User: The target has an exposed phenylalanine on a helix, with arginines close by. What is this protein, and what is the binder?

Model: It is a periplasmic heavy metal sensor from Bacteroidales, possibly one domain of it. The binder is a 92-residue minibinder. Every structure and every binding outcome here is a computed prediction from modelled complexes, not a measurement.

Target sequence: MKQLITLFIFFSTFSWCGLTYAQTVSPKAQNRLEQFKAEKRAYLIKEIGLTPAEEKQFFPLYEELQSKKFQLNRKVRGEMKRIAHSTMPVSENEYAASAAAINDLPLQEALLEKEYFEKFKKILSPKKMFLYKRAEALFAKKLLKDHRPAK
Starting binder sequence: DDEYFAVTFLEQFKNEEDDDQYPYLIHILMERKDDDDDDDVDLVLNFIVDTADEADKAIDLFDSIVEKLANGDIDPEDVEFDIDDGDIVLFV

This is the structural model for those sequences.
Amino acid sequence: MKQLITLFIFFSTFSWCGLTYAQTVSPKAQNRLEQFKAEKRAYLIKEIGLTPAEEKQFFPLYEELQSKKFQLNRKVRGEMKRIAHSTMPVSENEYAASAAAINDLPLQEALLEKEYFEKFKKILSPKKMFLYKRAEALFAKKLLKDHRPAK
Amino acid sequence: DDEYFAVTFLEQFKNEEDDDQYPYLIHILMERKDDDDDDDVDLVLNFIVDTADEADKAIDLFDSIVEKLANGDIDPEDVEFDIDDGDIVLFV
């Protein structure tokens, strides 16, 4: 059995001081952004067998779920980073709160998944719900296979 | 068995609470090139950066790391990032 190791590192070095605008990334990074979005959408449509009507209902909810999971992770990981890199004394209460949030993160993600599972059930048949969960479990492998050099 | 294949992907999530920031999630997916079990993913890494400039720097850094992993020049367990200095730093 191979070990799956997930390492979360938060890259942030700034204070919020005014004149920032939403910026696009370089052409290289923009290509990566567009490629992932397109591949993920196409993969889910194919693997679940979504009809156009189901796509219209499914993807707004799916994207809402992914955004909520991302914001939850960003909040917890951001606080962990702030505490780990603080040049000011950090209180024992702050340590305790961050440790509890880190420990609680997998549960909070699971609760979000459960909430949205009920919403998806209103759109998708039980068979398509199974295919959705299977597709999610296999997506990383699909990405690696599709991007492996041919030779 | 010290050669790896890796690929880097980028997602963007708009933050409606912070109008001047568009945070990014960077995925790095890795597997060993010569593994007889093609069904396994050896490593999934996820990084959150807050700005387009940080995302560009991370992609360039990770492309370099992917190349070194593919060549067997480093092992995944030797990769370390240091952000204390306000930049992404590869520790090998």

The phenylalanine is the target's Phe70, near Arg74 and Arg77. Other greasy spots, such as Leu33 and Leu144, also sit among basic residues. The starting binder is our first baseline.

User: Start at the edge, on binder strand 1. Phe5 packs against target Leu144, His147, Arg148 and Pro149. Quick question: does phenylalanine 5 to aspartate make the binder bind better?

Model: No, it is predicted to bind worse. Asp5 forms a salt bridge with target Arg148 but loses the other three neighbours, and the binder shifts. One charge pair probably doesn't repay the lost aromatic packing. The baseline stays.

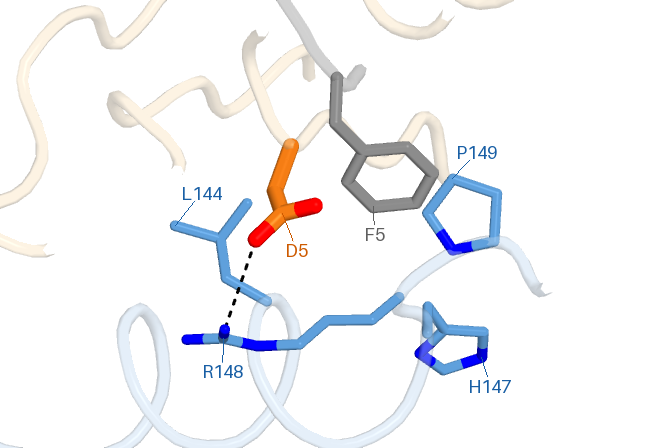
Phenylalanine 5 to aspartate, old side chain gray and new one orange, beside target Leu144, His147, Arg148 and Pro149 in blue. In every panel, a dashed line is a polar contact in that particular model; the text goes by what most predictions agree on, which may be fewer bonds.

User: Next, a triple mutant: lysine 14 to proline, proline 23 to leucine, and isoleucine 65 to methionine. Lys14 only grazes target Gln71, Pro23 packs on Phe70 and Arg74, and Ile65, on helix 1, has no steady contact. If we swap these in, does the binder hold on any differently?

Model: Yes, it is predicted to hold on better. Pro14 makes a backbone hydrogen bond to Gln71, binder Glu16 now packs there too, and Leu23 keeps both of Pro23's contacts. A flexible charged chain giving way to a firmer contact may help, but the three substitutions can't be separated. All three carry forward into the new baseline.

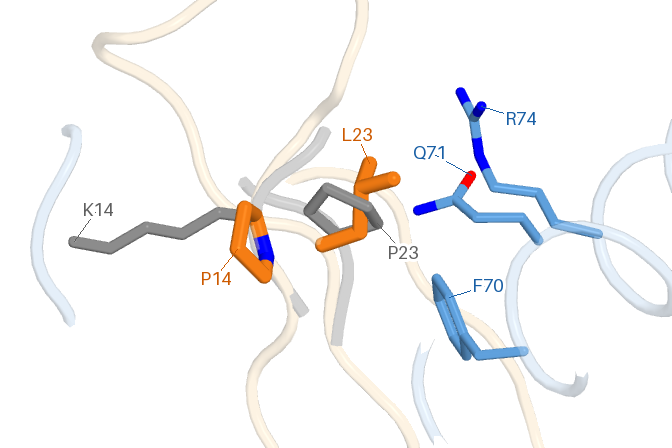
Proline 23 to leucine and lysine 14 to proline, near target Phe70, Gln71 and Arg74.

User: Now aspartate 38 to asparagine with aspartate 56 to glutamine. Asp38 is in a loop near target Arg148. Asp56, on helix 1, packs on Val25 and Ser26 and hydrogen-bonds to Ser26's side chain and backbone. Does this pair favour binding?

Model: It disfavours it, by prediction. Gln56 keeps both hydrogen bonds but loses the packing, while Asn38 still only brushes Arg148, and now Lys141. Both changes remove negative charge facing a basic surface, a plausible cost, though neither is tested alone. The baseline is unchanged.

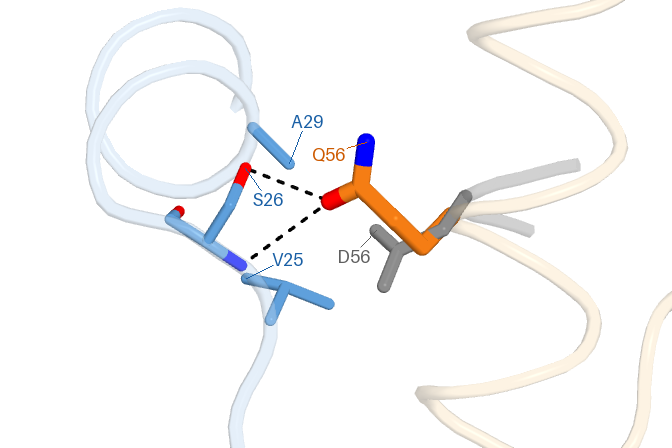
Aspartate 56 to glutamine, near target Val25, Ser26 and Ala29.

User: Verdict on leucine 10 to arginine plus aspartate 39 to glutamine? Leu10, on strand 1, packs on target Ala29, Arg32 and Leu33; Asp39, in a loop, sits near Lys141.

Model: Strongly detrimental, by prediction. The model no longer settles on a trustworthy placement, so there are no new contacts to read. Arginine would bring positive charge towards Arg32 in a greasy spot, a likely problem, but the Asp39 change may contribute. Neither is kept.

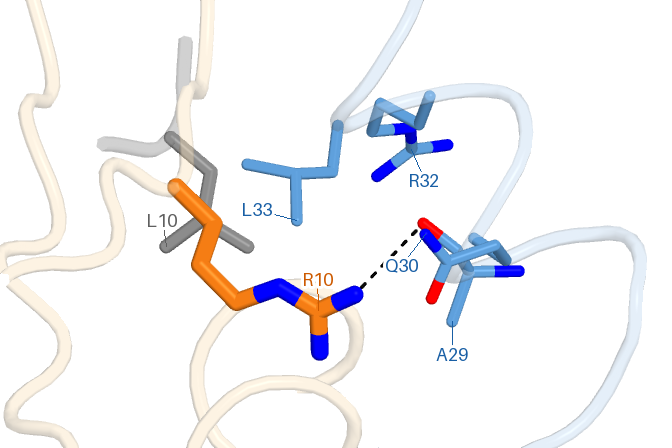
Leucine 10 to arginine, near target Ala29, Arg32 and Leu33.

User: Consider methionine 30 to isoleucine, aspartate 38 to histidine, and alanine 52 to leucine. Met30, on strand 2, grazes Leu144; Asp38 is near Arg148; Ala52, on helix 1, packs on Thr24 and Val25. Does the trio raise, lower or preserve binding?

Model: It is predicted to lower it. Leu52 reaches Ala29 instead of Thr24 and Val25, and the binder shifts. Tyr24 loses Val25, although Asp39 gains a salt bridge with Lys141. The larger side chain at 52 may force the move, but the trio isn't untangled. The baseline stands.

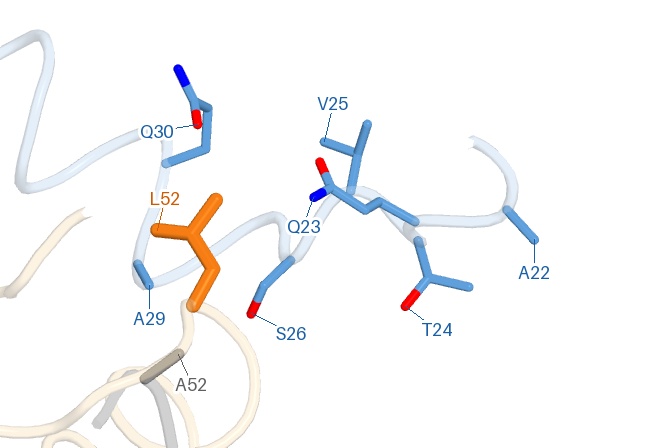
Alanine 52 to leucine, near target Thr24, Val25 and Ala29.

User: Quick one: does isoleucine 48 to proline help? Ile48, on strand 3, packs on target Phe70, Asn73, Arg74 and Arg77.

Model: No, binding is predicted to stay about the same. Pro48 only grazes Phe70, so most of those contacts vanish at little cost. Perhaps they contribute little; other binder residues also cover Phe70. The baseline keeps Ile48.

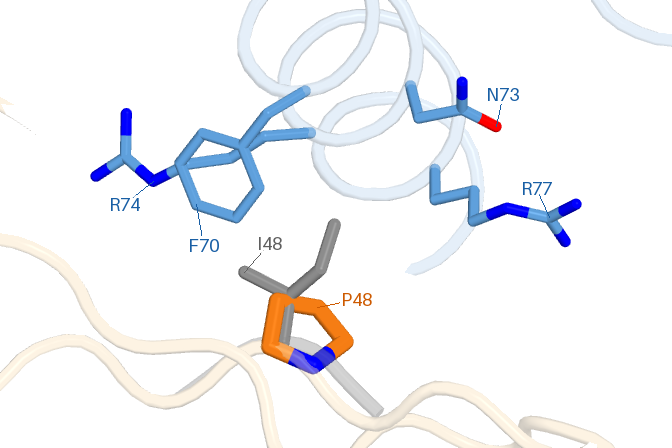
Isoleucine 48 to proline, near target Phe70, Asn73, Arg74 and Arg77.

User: If we swap in leucine 25 to glutamate and aspartate 56 to glutamate, does the hold change? Leu25, on strand 2, packs on Phe70, and Asp56 has its packing and hydrogen bonds at Val25 and Ser26.

Model: Not really; the prediction is about the same. Glu25 still lies against Phe70, and Glu56 keeps every contact Asp56 had. Keeping the acid at 56 probably helps preserve that corner. Elsewhere, Glu11 gains a salt bridge with target Lys40 while Leu10 loses Ala29. Neither substitution is adopted.

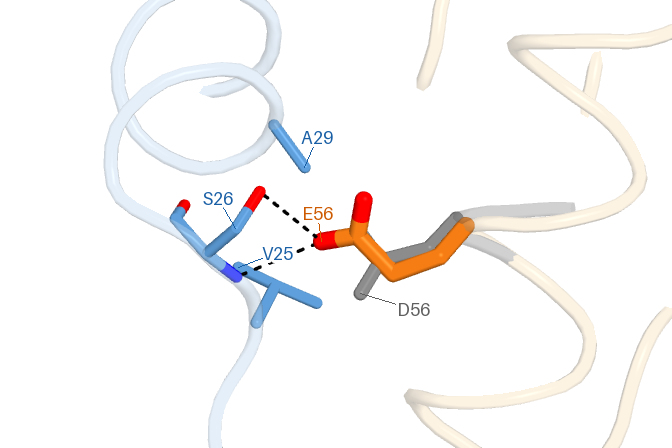
Aspartate 56 to glutamate, near target Val25, Ser26 and Ala29, with the old binder laid onto the new pose.

User: Does tyrosine 24 to leucine, on its own, favour or disfavour binding? Tyr24 is on strand 2, against target Val25.

Model: It disfavours it heavily, by prediction, and the modelled complex loses any dependable arrangement. Leucine lacks tyrosine's ring and hydroxyl, but one contact with Val25 hardly explains so large a drop. Tyr24 stays in the baseline.

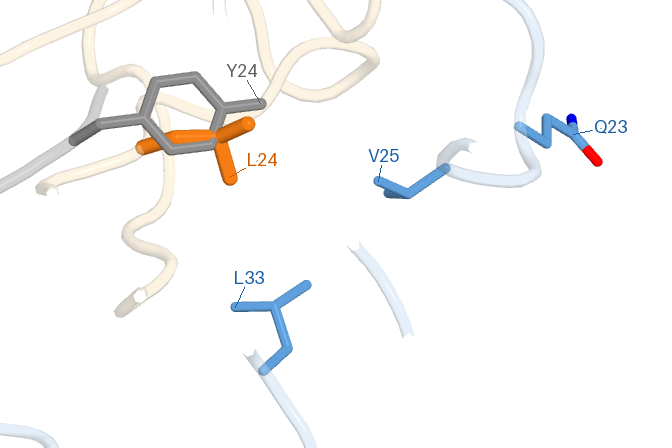
Tyrosine 24 to leucine, near target Gln23, Val25 and Leu33.

User: Verdict on tyrosine 22 to alanine, leucine 29 to arginine, and aspartate 37 to glutamate? Tyr22 grazes Gln23, Leu29 packs on Ala140, Leu143 and Leu144, and Asp37 has no steady contact.

Model: Detrimental, and by a large predicted margin. No reliable binding pose emerges. Arginine is a poor match for the greasy surface that Leu29 covers, so it is a reasonable suspect, though unproven within a triple mutant. The baseline is untouched.

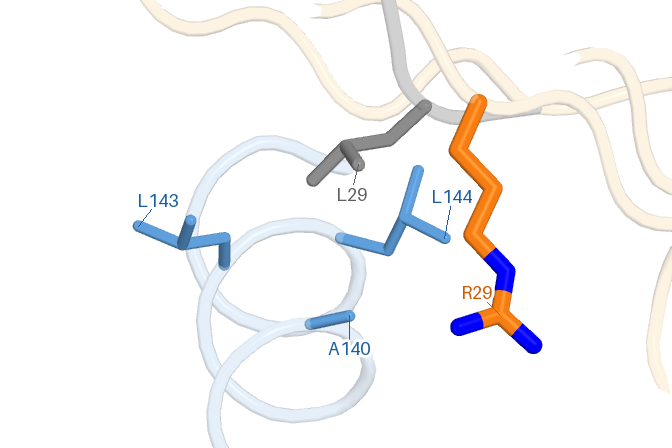
Leucine 29 to arginine, near target Ala140, Leu143 and Leu144, with the mutant laid onto the earlier design's pose.

User: Consider phenylalanine 13 to methionine, proline 14 to phenylalanine, and isoleucine 48 to asparagine. Phe13 packs on Gln66, Ser67 and Phe70; Pro14 has its backbone hydrogen bond to Gln71; Ile48 has its four neighbours. Raise, lower or preserve?

Model: The prediction is that it lowers binding a lot. Met13 loses Ser67, Phe14 loses the hydrogen bond, Glu16 leaves Gln71, and Asn48 keeps only Phe70 and Arg74. Weaker contact around Gln71 may matter, but the blame is shared. All three revert.

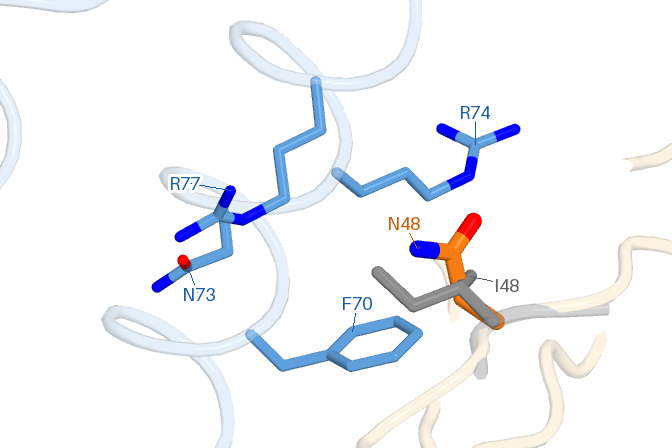
Isoleucine 48 to asparagine, near target Phe70, Asn73, Arg74 and Arg77.

User: Does aspartate 84 to glycine make the binder bind better? In the current baseline, this loop residue has no steady target contact.

Model: Yes, binding is predicted to go up. Gly84 merely comes near target Lys81, and Ile48 loses Asn73, so the contacts don't explain the gain. Glycine's extra flexibility might suit the loop, but that is a guess. As a single substitution it earns the credit, and it joins the baseline.

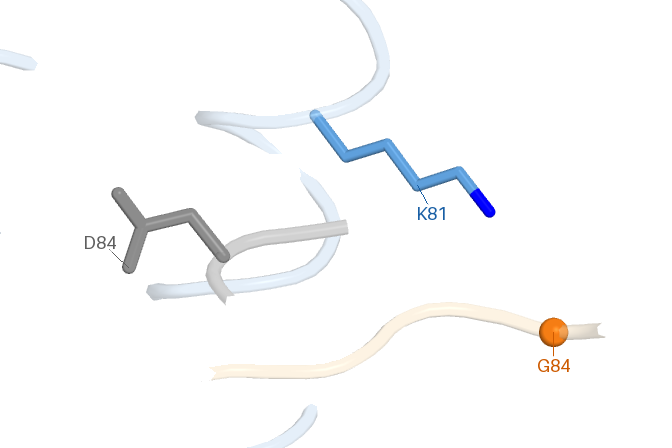
Aspartate 84 to glycine, near target Lys81, with the old binder laid onto the new pose.

User: If we swap in phenylalanine 13 to arginine and glutamate 16 to glutamine, does the hold change? Phe13 still covers Gln66, Ser67 and Phe70, and Glu16 packs on Gln71.

Model: Yes, it is predicted to lose hold. Arg13 keeps those three neighbours and adds a salt bridge with target Glu63, and Gln16 still packs on Gln71, yet the binder shifts. Trading an aromatic ring for a charged chain against Phe70 may be the cost, but the pair isn't separated. The baseline remains.

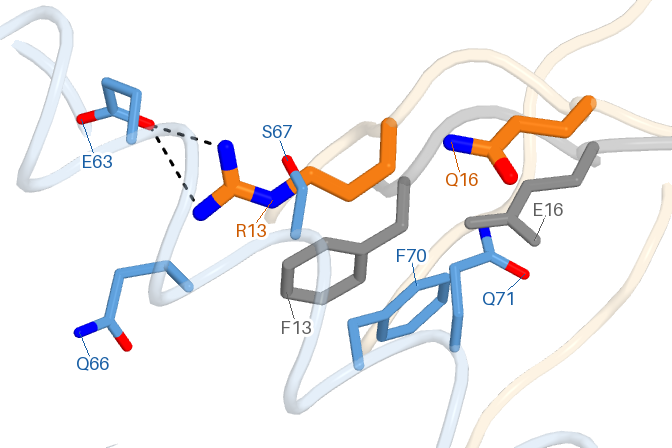
Phenylalanine 13 to arginine and glutamate 16 to glutamine, near target Glu63, Gln66, Ser67, Phe70 and Gln71.

User: Does aspartate 39 to glutamate with isoleucine 59 to valine favour binding? Asp39 hovers near Lys141 and Lys145; Ile59, on helix 1, grazes Lys28 and Arg32.

Model: It favours it, by prediction. Val59 packs on Lys28 and Ala29, Glu39 keeps its charge near the lysines, and Tyr24 adds Leu33. Binder Asp63 loses its salt bridges with Lys28 and Arg32, so this is a trade. The smaller valine may allow a closer fit, but credit is shared. Both substitutions enter the baseline.

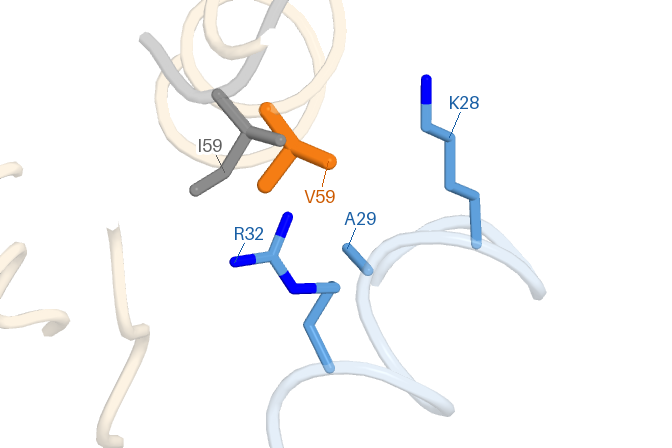
Isoleucine 59 to valine, near target Lys28, Ala29 and Arg32.

User: Verdict on phenylalanine 9 to asparagine plus leucine 10 to phenylalanine? On strand 1, Phe9 packs on Phe36, Leu143 and His147, and Leu10 on Ala29, Arg32 and Leu33.

Model: Detrimental, with a large predicted loss and no pose worth trusting. Asn9 would put a polar group where an aromatic ring covers greasy residues, and Phe10 may be too bulky for its spot. Either could be responsible. The baseline holds.

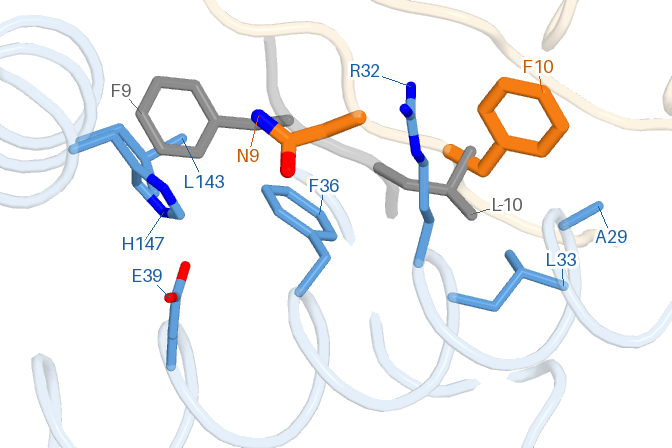
Leucine 10 to phenylalanine and phenylalanine 9 to asparagine, near target Ala29, Leu33, Phe36, Leu143 and His147.

User: Consider threonine 8 to valine alone. Thr8, on strand 1, hydrogen-bonds to target Arg32 through both its backbone and its side chain. Does binding rise, fall or hold?

Model: It is predicted to fall. Val8 keeps the backbone bond but can't replace the side-chain one, a likely reason. Asp63 regains its salt bridges with Lys28 and Arg32, but Val59 loses Ala29 and Phe62 loses Arg32. Thr8 stays.

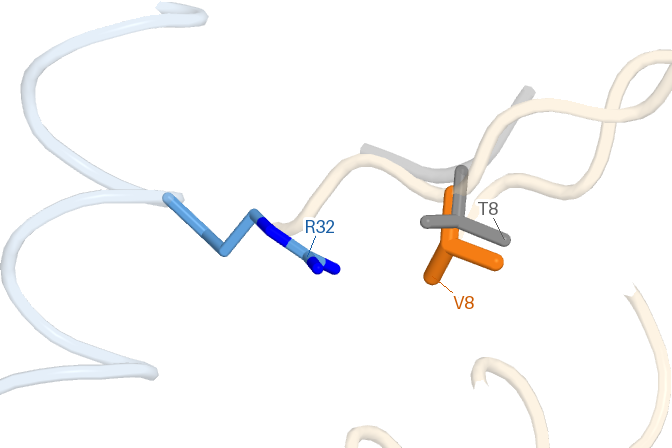
Threonine 8 to valine, near target Arg32.

User: Does phenylalanine 5 to isoleucine, glutamate 11 to lysine, and leucine 25 to serine help? Phe5 still has its four neighbours, Glu11 packs on Phe36 and pairs with Lys40, and Leu25 covers Phe70.

Model: No, it is predicted to bind far worse, without a believable pose. Lys11 would face Lys40 with like charge, a probable fault, while the other two substitutions shrink greasy side chains. Their shares are unknown, and the baseline keeps all three original residues.

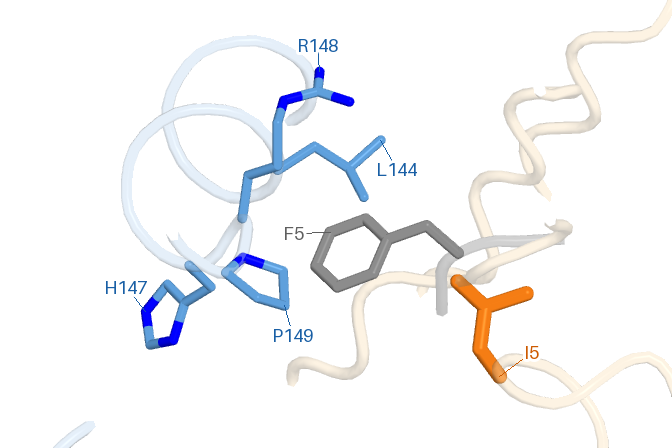
Phenylalanine 5 to isoleucine, near target Leu144, His147, Arg148 and Pro149, with the mutant laid onto the earlier design's pose.

User: If we swap in isoleucine 83 to valine, does the hold change? Ile83 is in a loop with no steady target contact.

Model: Yes, it is predicted to lose hold. Val83 has no steady contact either, so the interface doesn't explain the result. Ile83 stays.

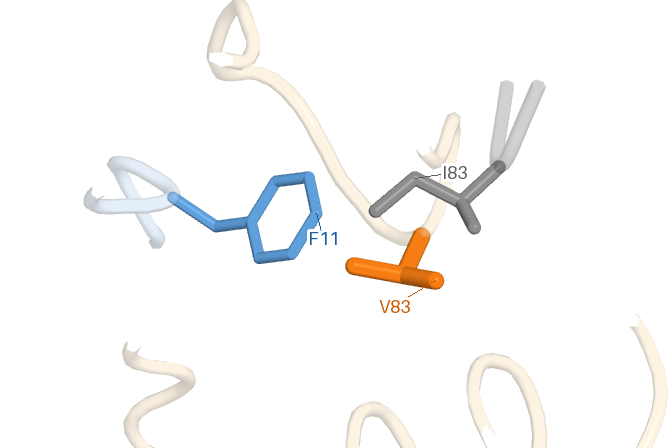
Isoleucine 83 to valine, with target Phe11 drawn.

User: So which design is the overall best?

Model: The baseline carrying proline 14, leucine 23, methionine 65, glycine 84, glutamate 39 and valine 59. It is predicted to bind far better than the start.

Final binder sequence: DDEYFAVTFLEQFPNEEDDDQYLYLIHILMERKDDDDDEDVDLVLNFIVDTADEADKAVDLFDSMVEKLANGDIDPEDVEFDIGDGDIVLFV

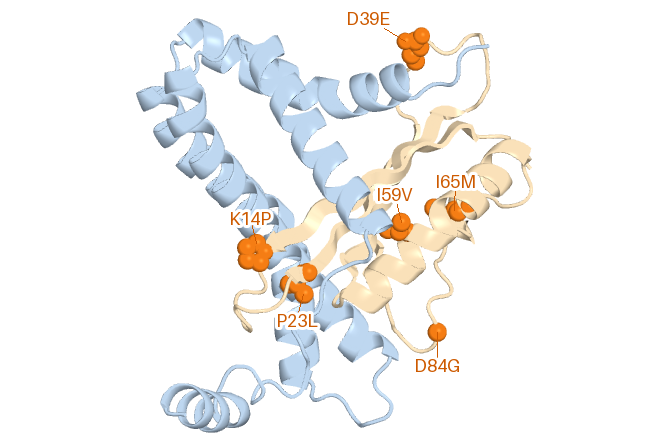
The whole final complex, target pale blue and binder pale orange, with the side chains that differ from the start as orange spheres.

User: What does this target want from a binder?

Model: The predictions favor a greasy strand 1 with polar partners at chosen points. Phe5 should stay aromatic: aspartate alone is worse, and isoleucine appears in a failed trio. Phe9, Leu10 and Phe13 cover greasy target residues, and every mutant changing them scores worse, though always alongside other substitutions. Leu29 looks similar, with the same doubt. Tyr24 has the clearest case for staying put, and Thr8 earns its place through its side-chain hydrogen bond to Arg32.

Acids suit the basic surroundings. Position 56 tolerates glutamate but not, it seems, glutamine, and Glu11 is best left facing Lys40. Glu31, Asp50 and Asp60 also form salt bridges with basic target residues, but remain untested. Small or modest residues look right on helix 1: alanine at 52 and valine at 59.

Positions 48 and 25 are more forgiving, since proline and glutamate respectively pass without clear loss. Avoid adding positive charge beside the target's arginines and lysines, or trading broad greasy contact for a single salt bridge. And don't judge by contacts alone: positions 83 and 84 matter in the predictions without a steady grip on the target.